# Side-chain recognition between a minibinder and a type II restriction endonuclease

The surface that the binder covered lay mostly along one helix near the C-terminus of the target, a type II restriction endonuclease. Aliphatic side chains and histidines lined much of this helix, giving way to glutamine, arginine and lysine toward its end.

Target sequence: MLIQKVKTAIKVGDFILRRNHRNKIDLKYLSALSLKILTDDIARIYLFVEDGIIKKIGGSTSKGGIKSTMSFYTSAMTGSPGVPRFILHLLVEKSLKKGSKMELFMITSPKTLATVNGLFGSKKVEIASFKEMEDLCKFDYYSRKNKYPDWNFQENHQPYPADLAKKHVLYHQKRLRSRQKKK

Starting binder sequence: SENIDFIKEMAVQLKKDDKGKFTDDVTLDETISFIRFAARVLGMKDLTDDDVQEIIDYVEEERKQ

Predicted structure:
């Protein structure tokens, strides 16, 4: 699905290669975006886009806004990363090395409050908007494509690429060997 | 399978130092945990205890060489 068909998305930045660093990629945010937009903790859907094609749909409402959310992926080669962020980091690196353009887009919505009646009155309660937004975005994609984006491996019930999964096994093995030396 | 062979090789290397010499720095329990973790990452069905023991036996046979 082409990103140009998604009218609700704004471009946030460009992925770039890092040199001489254990983390292979970074994200250069558009200079026109304010710090408030980048750090606001409102519900957000993020789209990894390769050469104009949506490759991944994800969602977050974590503290620190889209900037914090993306550090999860750009710092994936540190500590004990889980498989999804490790693989996505390497997929972005691979795409950039073959000369593709990797872009980040974001969809946001204002917080939505519902009035909930209790025994003695009512109060406004925030609806779980990021999860519903993510589900709707994935549903809209699936309805058009009869599958999820190529890099949504879990949603597609597909294994991670074997060459990249082996790199994750090797990364974990090296960490285990290194920890034993400090005895 | 190719995945099993890869796990066997990774388990052998796990039991070696940076110079390629076998050591006891990584325990049997850590080795077993690594084997099961690697199988899961590669998308394999959970290994039986017999599958894990076969890999352990392979590592010990390589150690004797």
């Amino acid at each position: 699905m082409l990103i140009q068909k998604v009218k609700t998305a704004i471009k946030v930045g460009d992925f770039i290669l890092r040199r001489n660093h254990r983390n292979k990629i970074d994200l250069k945010y558009l200079s026109a975006l304010s710090l408030k937009i980048l750090t606001d903790d409102i519900a957000r859907i993020y789209l990894f886009v390769e050469d104009g094609i949506i490759k991944k749909i994800g969602g977050s409402t974590s503290k620190g806004g889209i900037k914090s959310t993306m550090s999860f992926y750009t710092s994936a080669m540190t500590g004990s990363p889980g498989v999804p962020r490790f693989i996505l980091h390497l997929l972005v690196e691979k795409s950039l090395k073959k000369g593709s353009k990797m872009e980040l887009f974001m969809i946001t919505s204002p917080k939505t409050l519902a009035t909930v009646n209790g025994l003695f009155g009512s109060k406004k309660v925030e609806i779980a908007s990021f999860k519903e937004m993510e589900d709707l975005c994935k549903f809209d994609y699936y309805s058009r494509k009869n599958k999820y984006p190529d890099w949504n491996f879990q949603e597609n019930h597909q294994p991670y690429p074997a060459d990249l999964a082996k790199k994750h096994v090797l990364y974990h093995q090296k960490r285990l060997r290194s920890r034993q030396k400090k005895k | 399978s190719e995945n099993i062979d890869f796990i066997k090789e990774m388990a052998v290397q796990l039991k070696k130092d940076d110079k390629g010499k076998f050591t006891d720095d990584v325990t049997l329990d850590e080795t077993i945990s690594f084997i099961r973790f690697a199988a899961r990452v590669l998308g394999m069905k959970d290994l039986t205890d017999d599958d894990v023991q076969e890999i352990i036996d392979y590592v010990e046979e390589e150690r004797k060489q």

The 65-residue binder laid its first two helices and the loop between them against the target from Ala165 to Lys181, also touching Val83. Below, residues numbered up to 65 belong to the binder and all higher numbers to the target. All structures and binding outcomes were computed rather than measured. Each step mutated the best design so far, called the parent, and was compared with it.

## Step 1: p.Asp29Glu and p.Leu47Phe

Neither Asp29 in helix 2 nor Leu47 in the following loop had steady contact with the target. The variant's predicted affinity was higher than the parent's, and both mutations were carried forward. The new residues made no steady contact either, so the interface did not explain the gain.

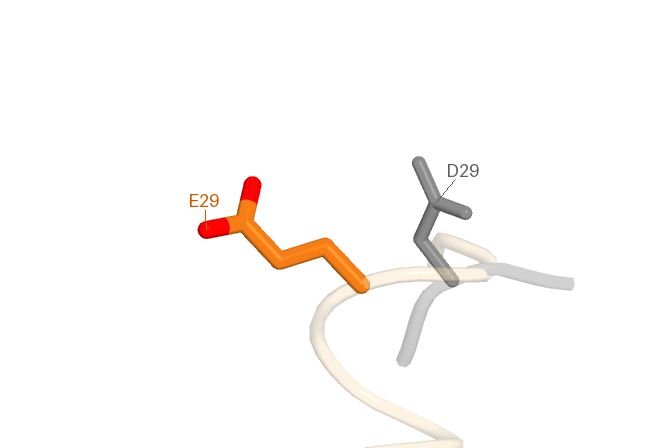
The p.Asp29Glu site, with the old side chain gray and the new one orange; target residues, blue in close-ups, are too distant to appear. Only one of the repeated predictions is pictured each time, with dashes for its possible hydrogen bonds; only those that persist from model to model count as bonds in the text.

## Step 2: p.Phe6Met and p.Leu42Lys

Phe6 in helix 1 rested against target Lys166 and Val169, and Leu42 in helix 2 against Ala165 and Lys166. With both mutations installed, the binder was predicted to be far inferior, and the parent stayed. The variant could not be placed reliably. Losing the ring, putting a positive charge beside Lys166, or both may have disrupted this nonpolar patch.

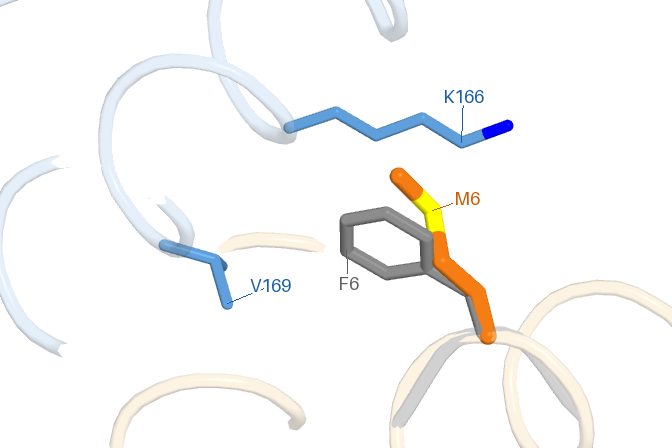
The p.Phe6Met mutation laid onto the parent's pose, with target Lys166 and Val169.

## Step 3: p.Gln13Arg and p.Leu14Tyr

In helix 1, Gln13 made a backbone hydrogen bond to target Arg177, while Leu14 lay against Gln173 and Leu176. Taking on these mutations brought a large loss of predicted binding, so neither was kept. No dependable pose emerged. The arginine may have repelled Arg177, and tyrosine may have been too bulky for the leucine's space.

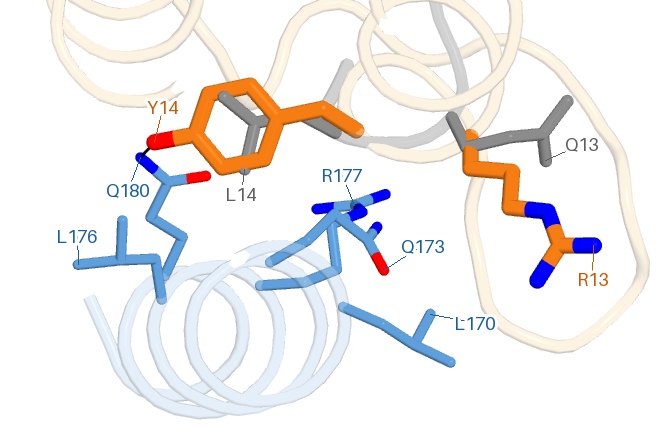
The p.Leu14Tyr and p.Gln13Arg sites, with target Leu170, Gln173, Leu176, Arg177 and Gln180.

## Step 4: p.Thr23Ser, p.Asp25Leu and p.Glu30Met

In the loop, Thr23 had no steady contact and Asp25 leaned on target Gln180, which Glu30 in helix 2 only grazed. Modelled affinity fell below that of the parent, which was retained. Met30 settled against Gln180, Leu25 hardly reached it, and the pose shifted. Exchanging two acids for nonpolar residues may have seated the binder less well on this polar stretch.

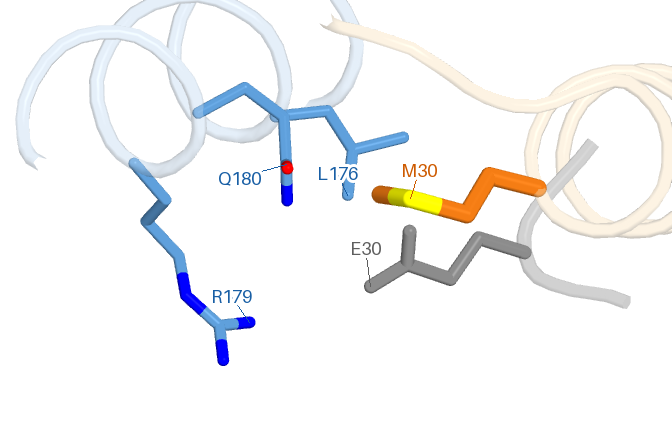
The p.Glu30Met site, with target Leu176, Arg179 and Gln180.

## Step 5: p.Phe34Gln and p.Ala38Tyr

Phe34 in helix 2 spanned target Val169, His172, Gln173 and Leu176, and Ala38, a turn along, met Val169. So altered, the design was a far poorer binder in the prediction and was set aside. Its placement was uncertain. Plausibly, glutamine could not replace the broad nonpolar ring, or tyrosine could not fit where a methyl group had been.

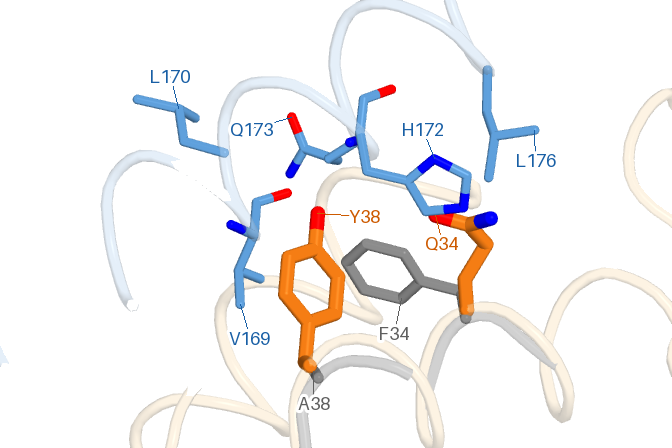
The p.Phe34Gln and p.Ala38Tyr mutations laid onto the parent's pose, with target Val169, Leu170, His172, Gln173 and Leu176.

## Step 6: p.Val26Phe and p.Ile56Leu

Loop residue Val26 touched only target Gln180, and Ile56 in helix 3 had no steady contact. The result was an improvement in predicted binding, and the variant became the parent. Phe26 reached Leu176 and Arg177 as well as Gln180, while Leu56 stayed off the interface. Gln13 gained a hydrogen bond to Gln173, Asp25 a backbone hydrogen bond to Gln180, and Val41 contact with Val83. The ring's wider reach may have helped, although it was not tested alone.

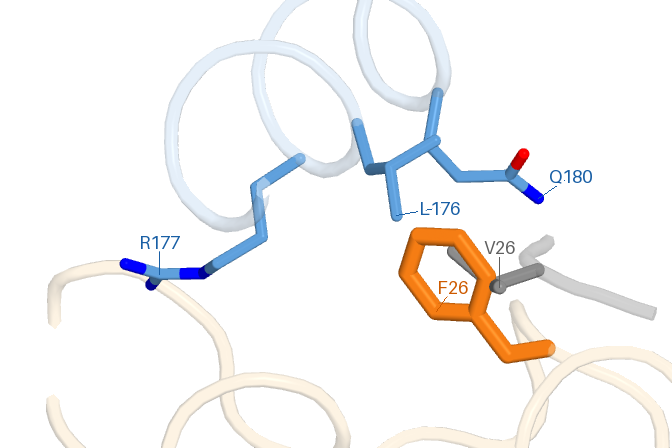
The p.Val26Phe site, with target Leu176, Arg177 and Gln180.

## Step 7: p.Phe26Tyr and p.Ala38Gln

Phe26 covered target Leu176, Arg177 and Gln180, and Ala38 sat against Val169. Computed affinity was far lower than the parent's, and both mutations were dropped. Without a trustworthy pose, the cause remained open: glutamine may have crowded Val169, or the tyrosine hydroxyl may have lacked a partner.

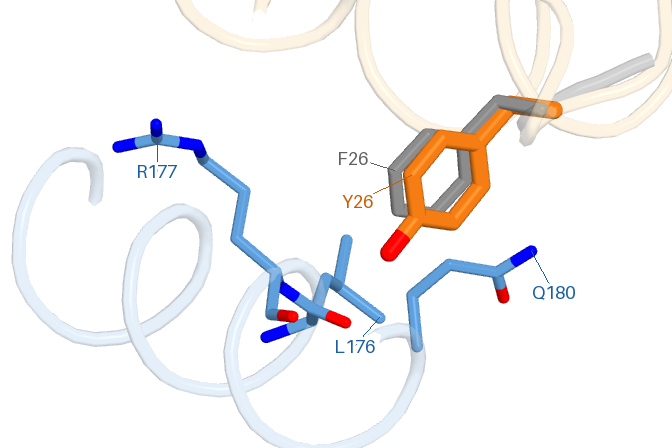
The p.Phe26Tyr mutation laid onto the parent's pose, with target Leu176, Arg177 and Gln180.

## Step 8: p.Phe26Leu and p.Phe37His

Phe26 lay across target Leu176, Arg177 and Gln180, and Phe37 in helix 2 across His168 and His172. With these replacements the binder was predicted to be inferior, and the parent stood. Leu26 kept only Gln180, and His37 only His172. Met10 gained contact with Val169, but the hydrogen bonds acquired in step 6 disappeared. The smaller side chains probably covered the helix less fully.

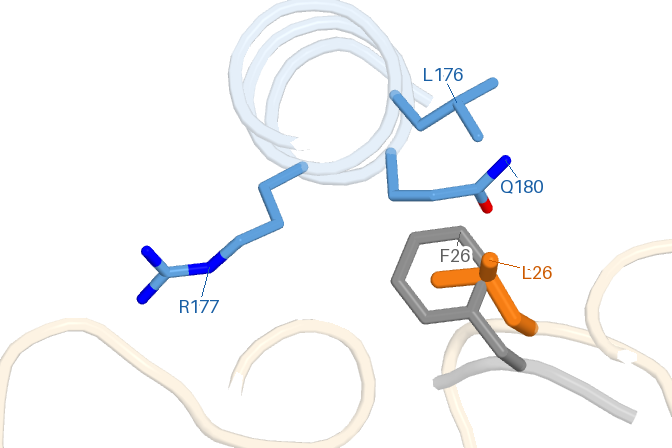
The p.Phe26Leu site, with target Leu176, Arg177 and Gln180.

## Step 9: p.Leu14Lys and p.Asp25Pro

Leu14 contacted target Gln173 and Leu176, while Asp25 lay against Gln180 and made a backbone hydrogen bond to it. Adopting the pair caused a large loss of modelled binding, so it was discarded. No reliable complex was obtained. A charge beside Leu176 could have been costly, as could proline's constraint on the loop backbone.

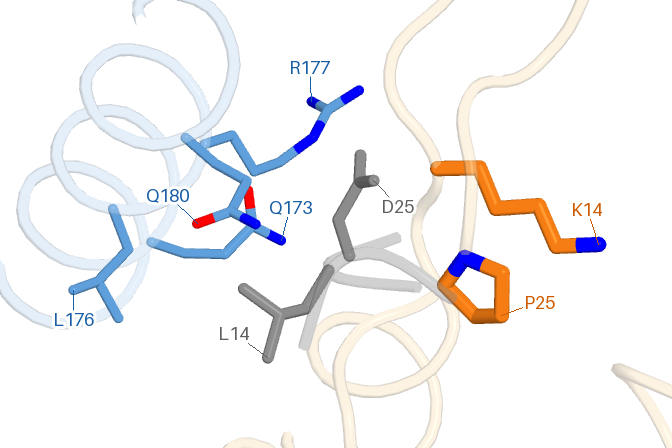
The p.Leu14Lys and p.Asp25Pro mutations laid onto the parent's pose, with target Gln173, Leu176, Arg177 and Gln180.

## Step 10: p.Met10Ala, p.Ser33Asp and p.Phe37Tyr

Met10 in helix 1 touched target Leu170 and made a backbone hydrogen bond to Gln173. In helix 2, Ser33 had no steady contact, and Phe37 met His168 and His172. Predicted affinity rose above the parent's, and all three mutations were carried forward.

Ala10 preserved the backbone bond, Phe6 now reached Leu170, Tyr37 retained both histidines, and Asp33 stayed clear of the target. Gln13 lost its hydrogen bonds to Gln173 and Arg177, and Val41 lost His168. Alanine may have made room for Phe6, or tyrosine may have suited the polar histidines, but these mixed changes singled out no cause.

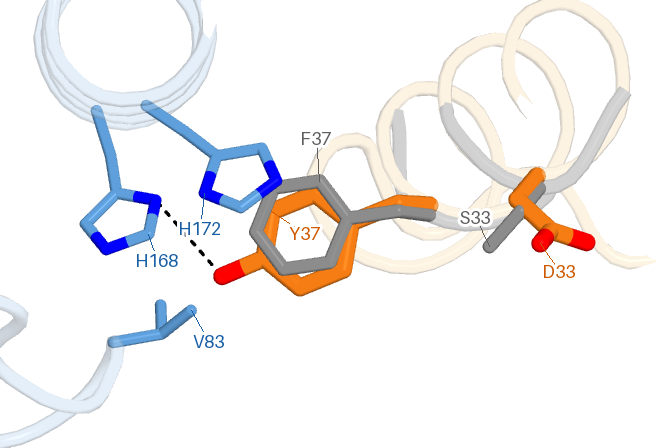
The p.Phe37Tyr and p.Ser33Asp sites, with target Val83, His168 and His172.

## Step 11: p.Asp25Asn and p.Phe26Val

Asp25 held target Gln180 through packing and a backbone hydrogen bond, beside Phe26 on Leu176, Arg177 and Gln180. Carrying both mutations, the binder was predicted to be about equivalent, and the parent was kept. Val26 reached only Gln180. Asn25 still touched Gln180 but exchanged the backbone bond for a hydrogen bond to Lys183, and Gln13 regained its backbone bond to Arg177. These polar contacts may have offset the missing ring.

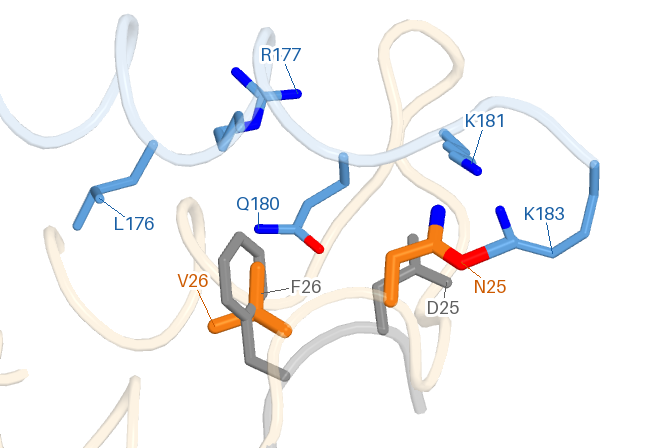
The p.Phe26Val and p.Asp25Asn sites, with target Leu176, Arg177, Gln180, Lys181 and Lys183.

## Step 12: p.Phe6Glu and p.Val41Ile

Phe6 covered target Lys166, Val169 and Leu170, while Val41 in helix 2 nestled among Val83, Ala165 and Val169. The outcome was a large drop in computed binding, and neither mutation was retained. The binder's position could not be established. Glutamate probably suited the nonpolar patch poorly despite the nearby lysine, and isoleucine may have added crowding.

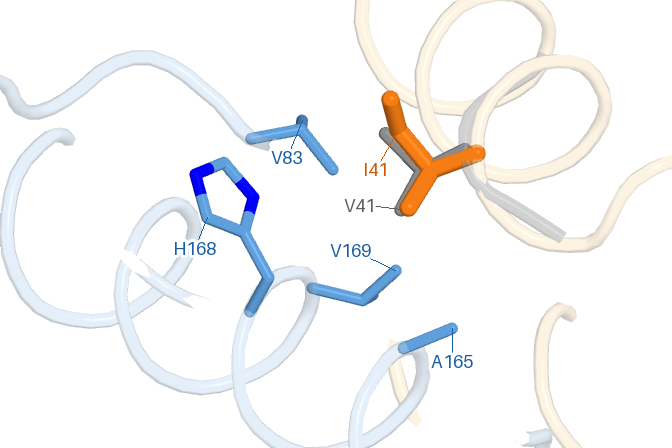
The p.Val41Ile site, with target Val83, Ala165, His168 and Val169.

## Step 13: p.Asn3Leu and p.Phe34Tyr

Asn3 in helix 1 only brushed target Lys166, whereas Phe34 pressed against Val169, His172 and Gln173. Expected affinity was lower than that of the parent, which stayed. Leu3 remained marginal. Tyr34 kept the ring's contacts, added Leu176, and hydrogen-bonded to Gln173 and the Val169 backbone. The contacts thus did not explain the decline, though the new bonds may not have repaid the cost of stripping water from the hydroxyl.

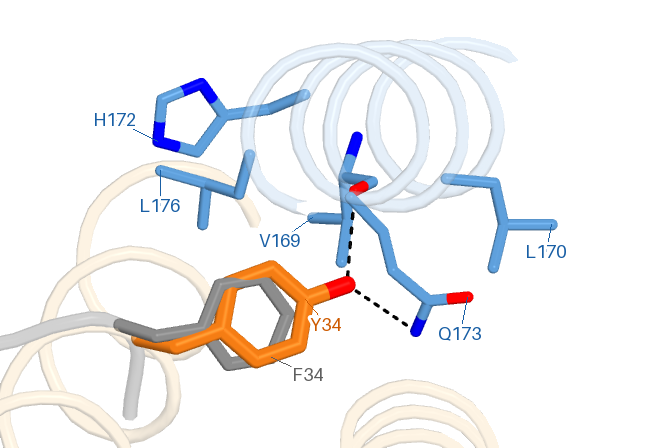
The p.Phe34Tyr site, with target Val169, Leu170, His172, Gln173 and Leu176.

## Step 14: p.Phe6Glu and p.Phe26Trp

The two phenylalanines lay toward opposite ends of the site, Phe6 on target Lys166, Val169 and Leu170, and Phe26 on Leu176, Arg177 and Gln180. With both replaced, the binder was modelled as far weaker and was not pursued. It found no convincing pose. Glu6, shared with step 12, was a likely contributor, although tryptophan's bulk could also have mattered.

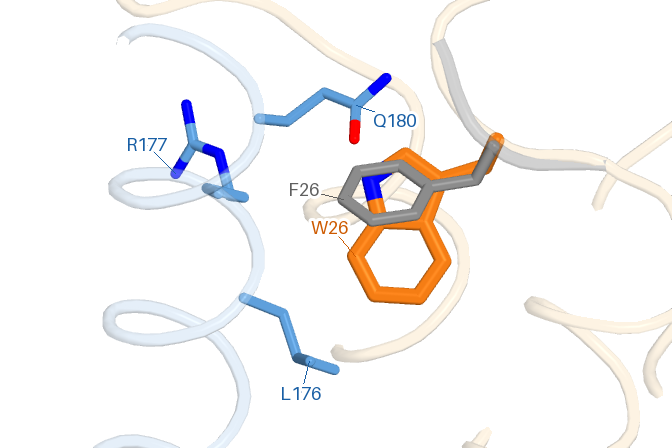
The p.Phe26Trp mutation laid onto the parent's pose, with target Leu176, Arg177 and Gln180.

## Step 15: p.Leu14Phe, p.Lys16Gln and p.Phe26Trp

Leu14 met target Gln173 and Leu176, loop residue Lys16 made a backbone hydrogen bond to Arg177, and Phe26 covered Leu176, Arg177 and Gln180. Together the mutations produced a large loss of predicted binding, leaving the parent unchanged. Phe14 lost Leu176, Trp26 lost Arg177, and Gln16 scarcely touched that arginine. Asp17 also lost its backbone bond to Arg177, though Gln13 gained one. The larger rings may have displaced the loop.

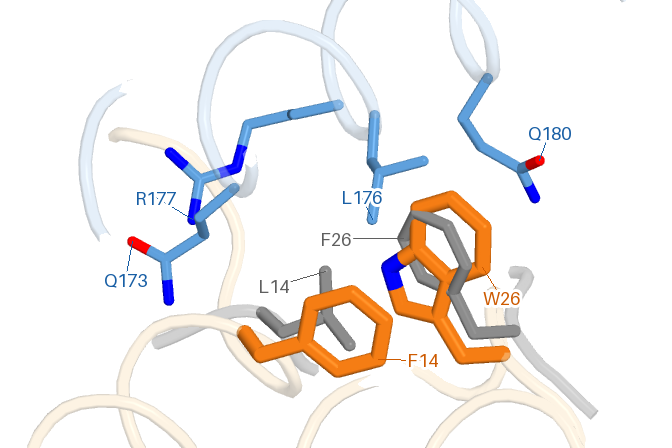
The p.Phe26Trp and p.Leu14Phe sites, with target Gln173, Leu176, Arg177 and Gln180.

## Step 16: p.Asp18Val and p.Ala38Gly

Asp18 in the loop formed salt bridges with target Arg177 and Lys181, and Ala38 touched Val169. Predicted affinity was lower than the parent's, and the variant was set aside. Val18 and Gly38 made only glancing contact with those partners. Lost charge pairing, the missing methyl group and glycine's tendency to loosen helices could each have contributed.

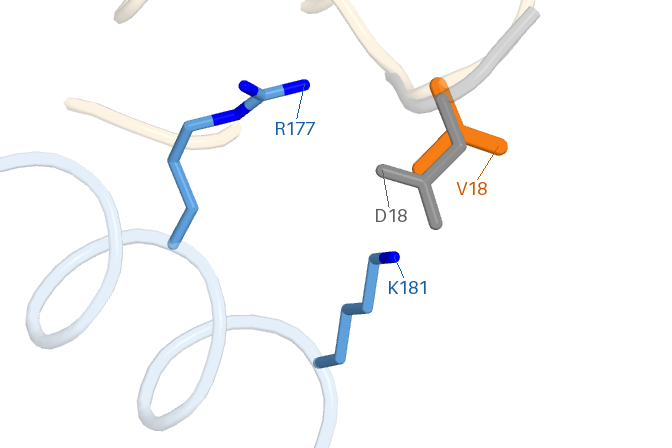
The p.Asp18Val site, with target Arg177 and Lys181.

## Step 17: p.Gln13Ser and p.Val41Asn

Gln13 only skimmed target Gln173 and Arg177, while Val41 fitted against Val83, Ala165 and Val169. With these mutations in place, the binder was far inferior by computation, and the parent remained. Ser13 was similarly peripheral. Asn41 kept Val169 and hydrogen-bonded to His168 but lost Val83 and Ala165, suggesting that an amide was a poor substitute in this nonpolar recess.

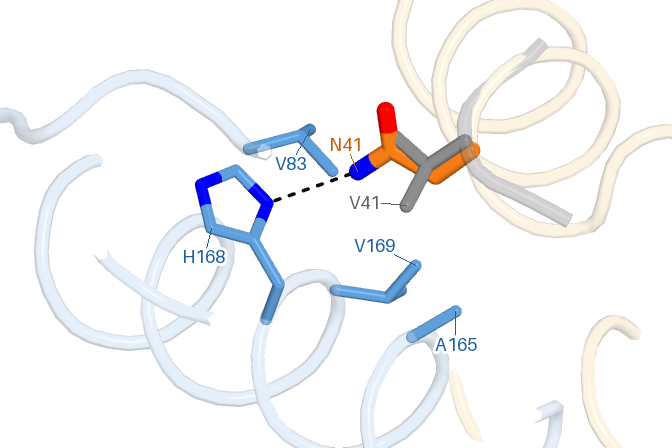
The p.Val41Asn site, with target Val83, Ala165, His168 and Val169.

## Step 18: p.Ala10Lys and p.Phe26Gln

Ala10 made a backbone hydrogen bond to target Gln173, and Phe26 rested on Leu176, Arg177 and Gln180. The change led to a large loss of modelled binding and was not kept. Lys10 preserved the bond and lay along Leu170 and Gln173, but Gln26 merely grazed Gln180. Phe6 lost Leu170 and Asp25 its backbone bond to Gln180, although Gln13, Leu14 and Val41 gained contacts. Lysine may have intruded on Phe6 while glutamine weakened the loop's packing.

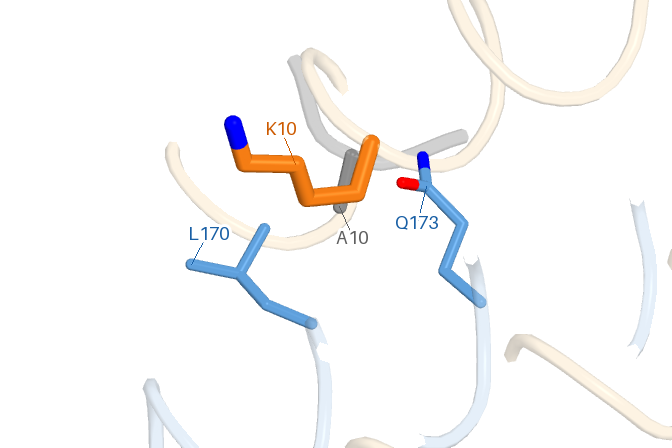
The p.Ala10Lys site, with target Leu170 and Gln173.

## The best design

The variant from step 10 ranked highest, with predicted binding far better than that of the start. It carried p.Met10Ala, p.Val26Phe, p.Asp29Glu, p.Ser33Asp, p.Phe37Tyr, p.Leu47Phe and p.Ile56Leu, and its interface was modelled with confidence.

Final binder sequence: SENIDFIKEAAVQLKKDDKGKFTDDFTLEETIDFIRYAARVLGMKDFTDDDVQEILDYVEEERKQ

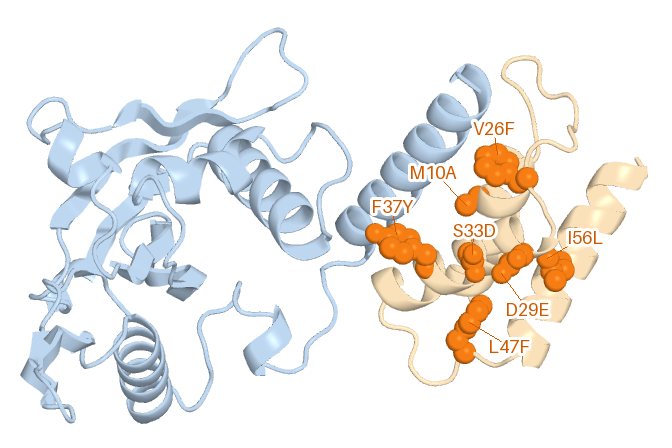
The whole final complex, with the target pale blue, the binder pale orange and side chains that differ from the start as orange spheres.

## What this target wanted from a binder

The predictions favored closely fitted nonpolar side chains along the target helix. Binder Phe6, Phe34, Ala38 and Val41 surrounded target Val169, with Leu42 on Ala165 and Lys166, Leu14 on Gln173 and Leu176, and an aromatic ring at position 37 across His168 and His172. Alanine sufficed at position 10. At position 26, phenylalanine gave the broadest coverage, although valine did about as well when accompanied by Asn25.

Polar contacts flanked this core in the favored design. Binder Glu2 paired with target Lys166 and Asp18 with Arg177 and Lys181, while backbone hydrogen bonds tied Lys16 and Asp17 to Arg177 and Asp25 to Gln180.

Because mutations always came in groups, preferences at single positions remained inferences. On that footing, the predictions favored keeping the acid at 18 and avoiding charged or polar replacements at 6, 14, 34, 41 and 42, rings at 14, anything larger or smaller than alanine at 38, and tyrosine, tryptophan or glutamine at 26.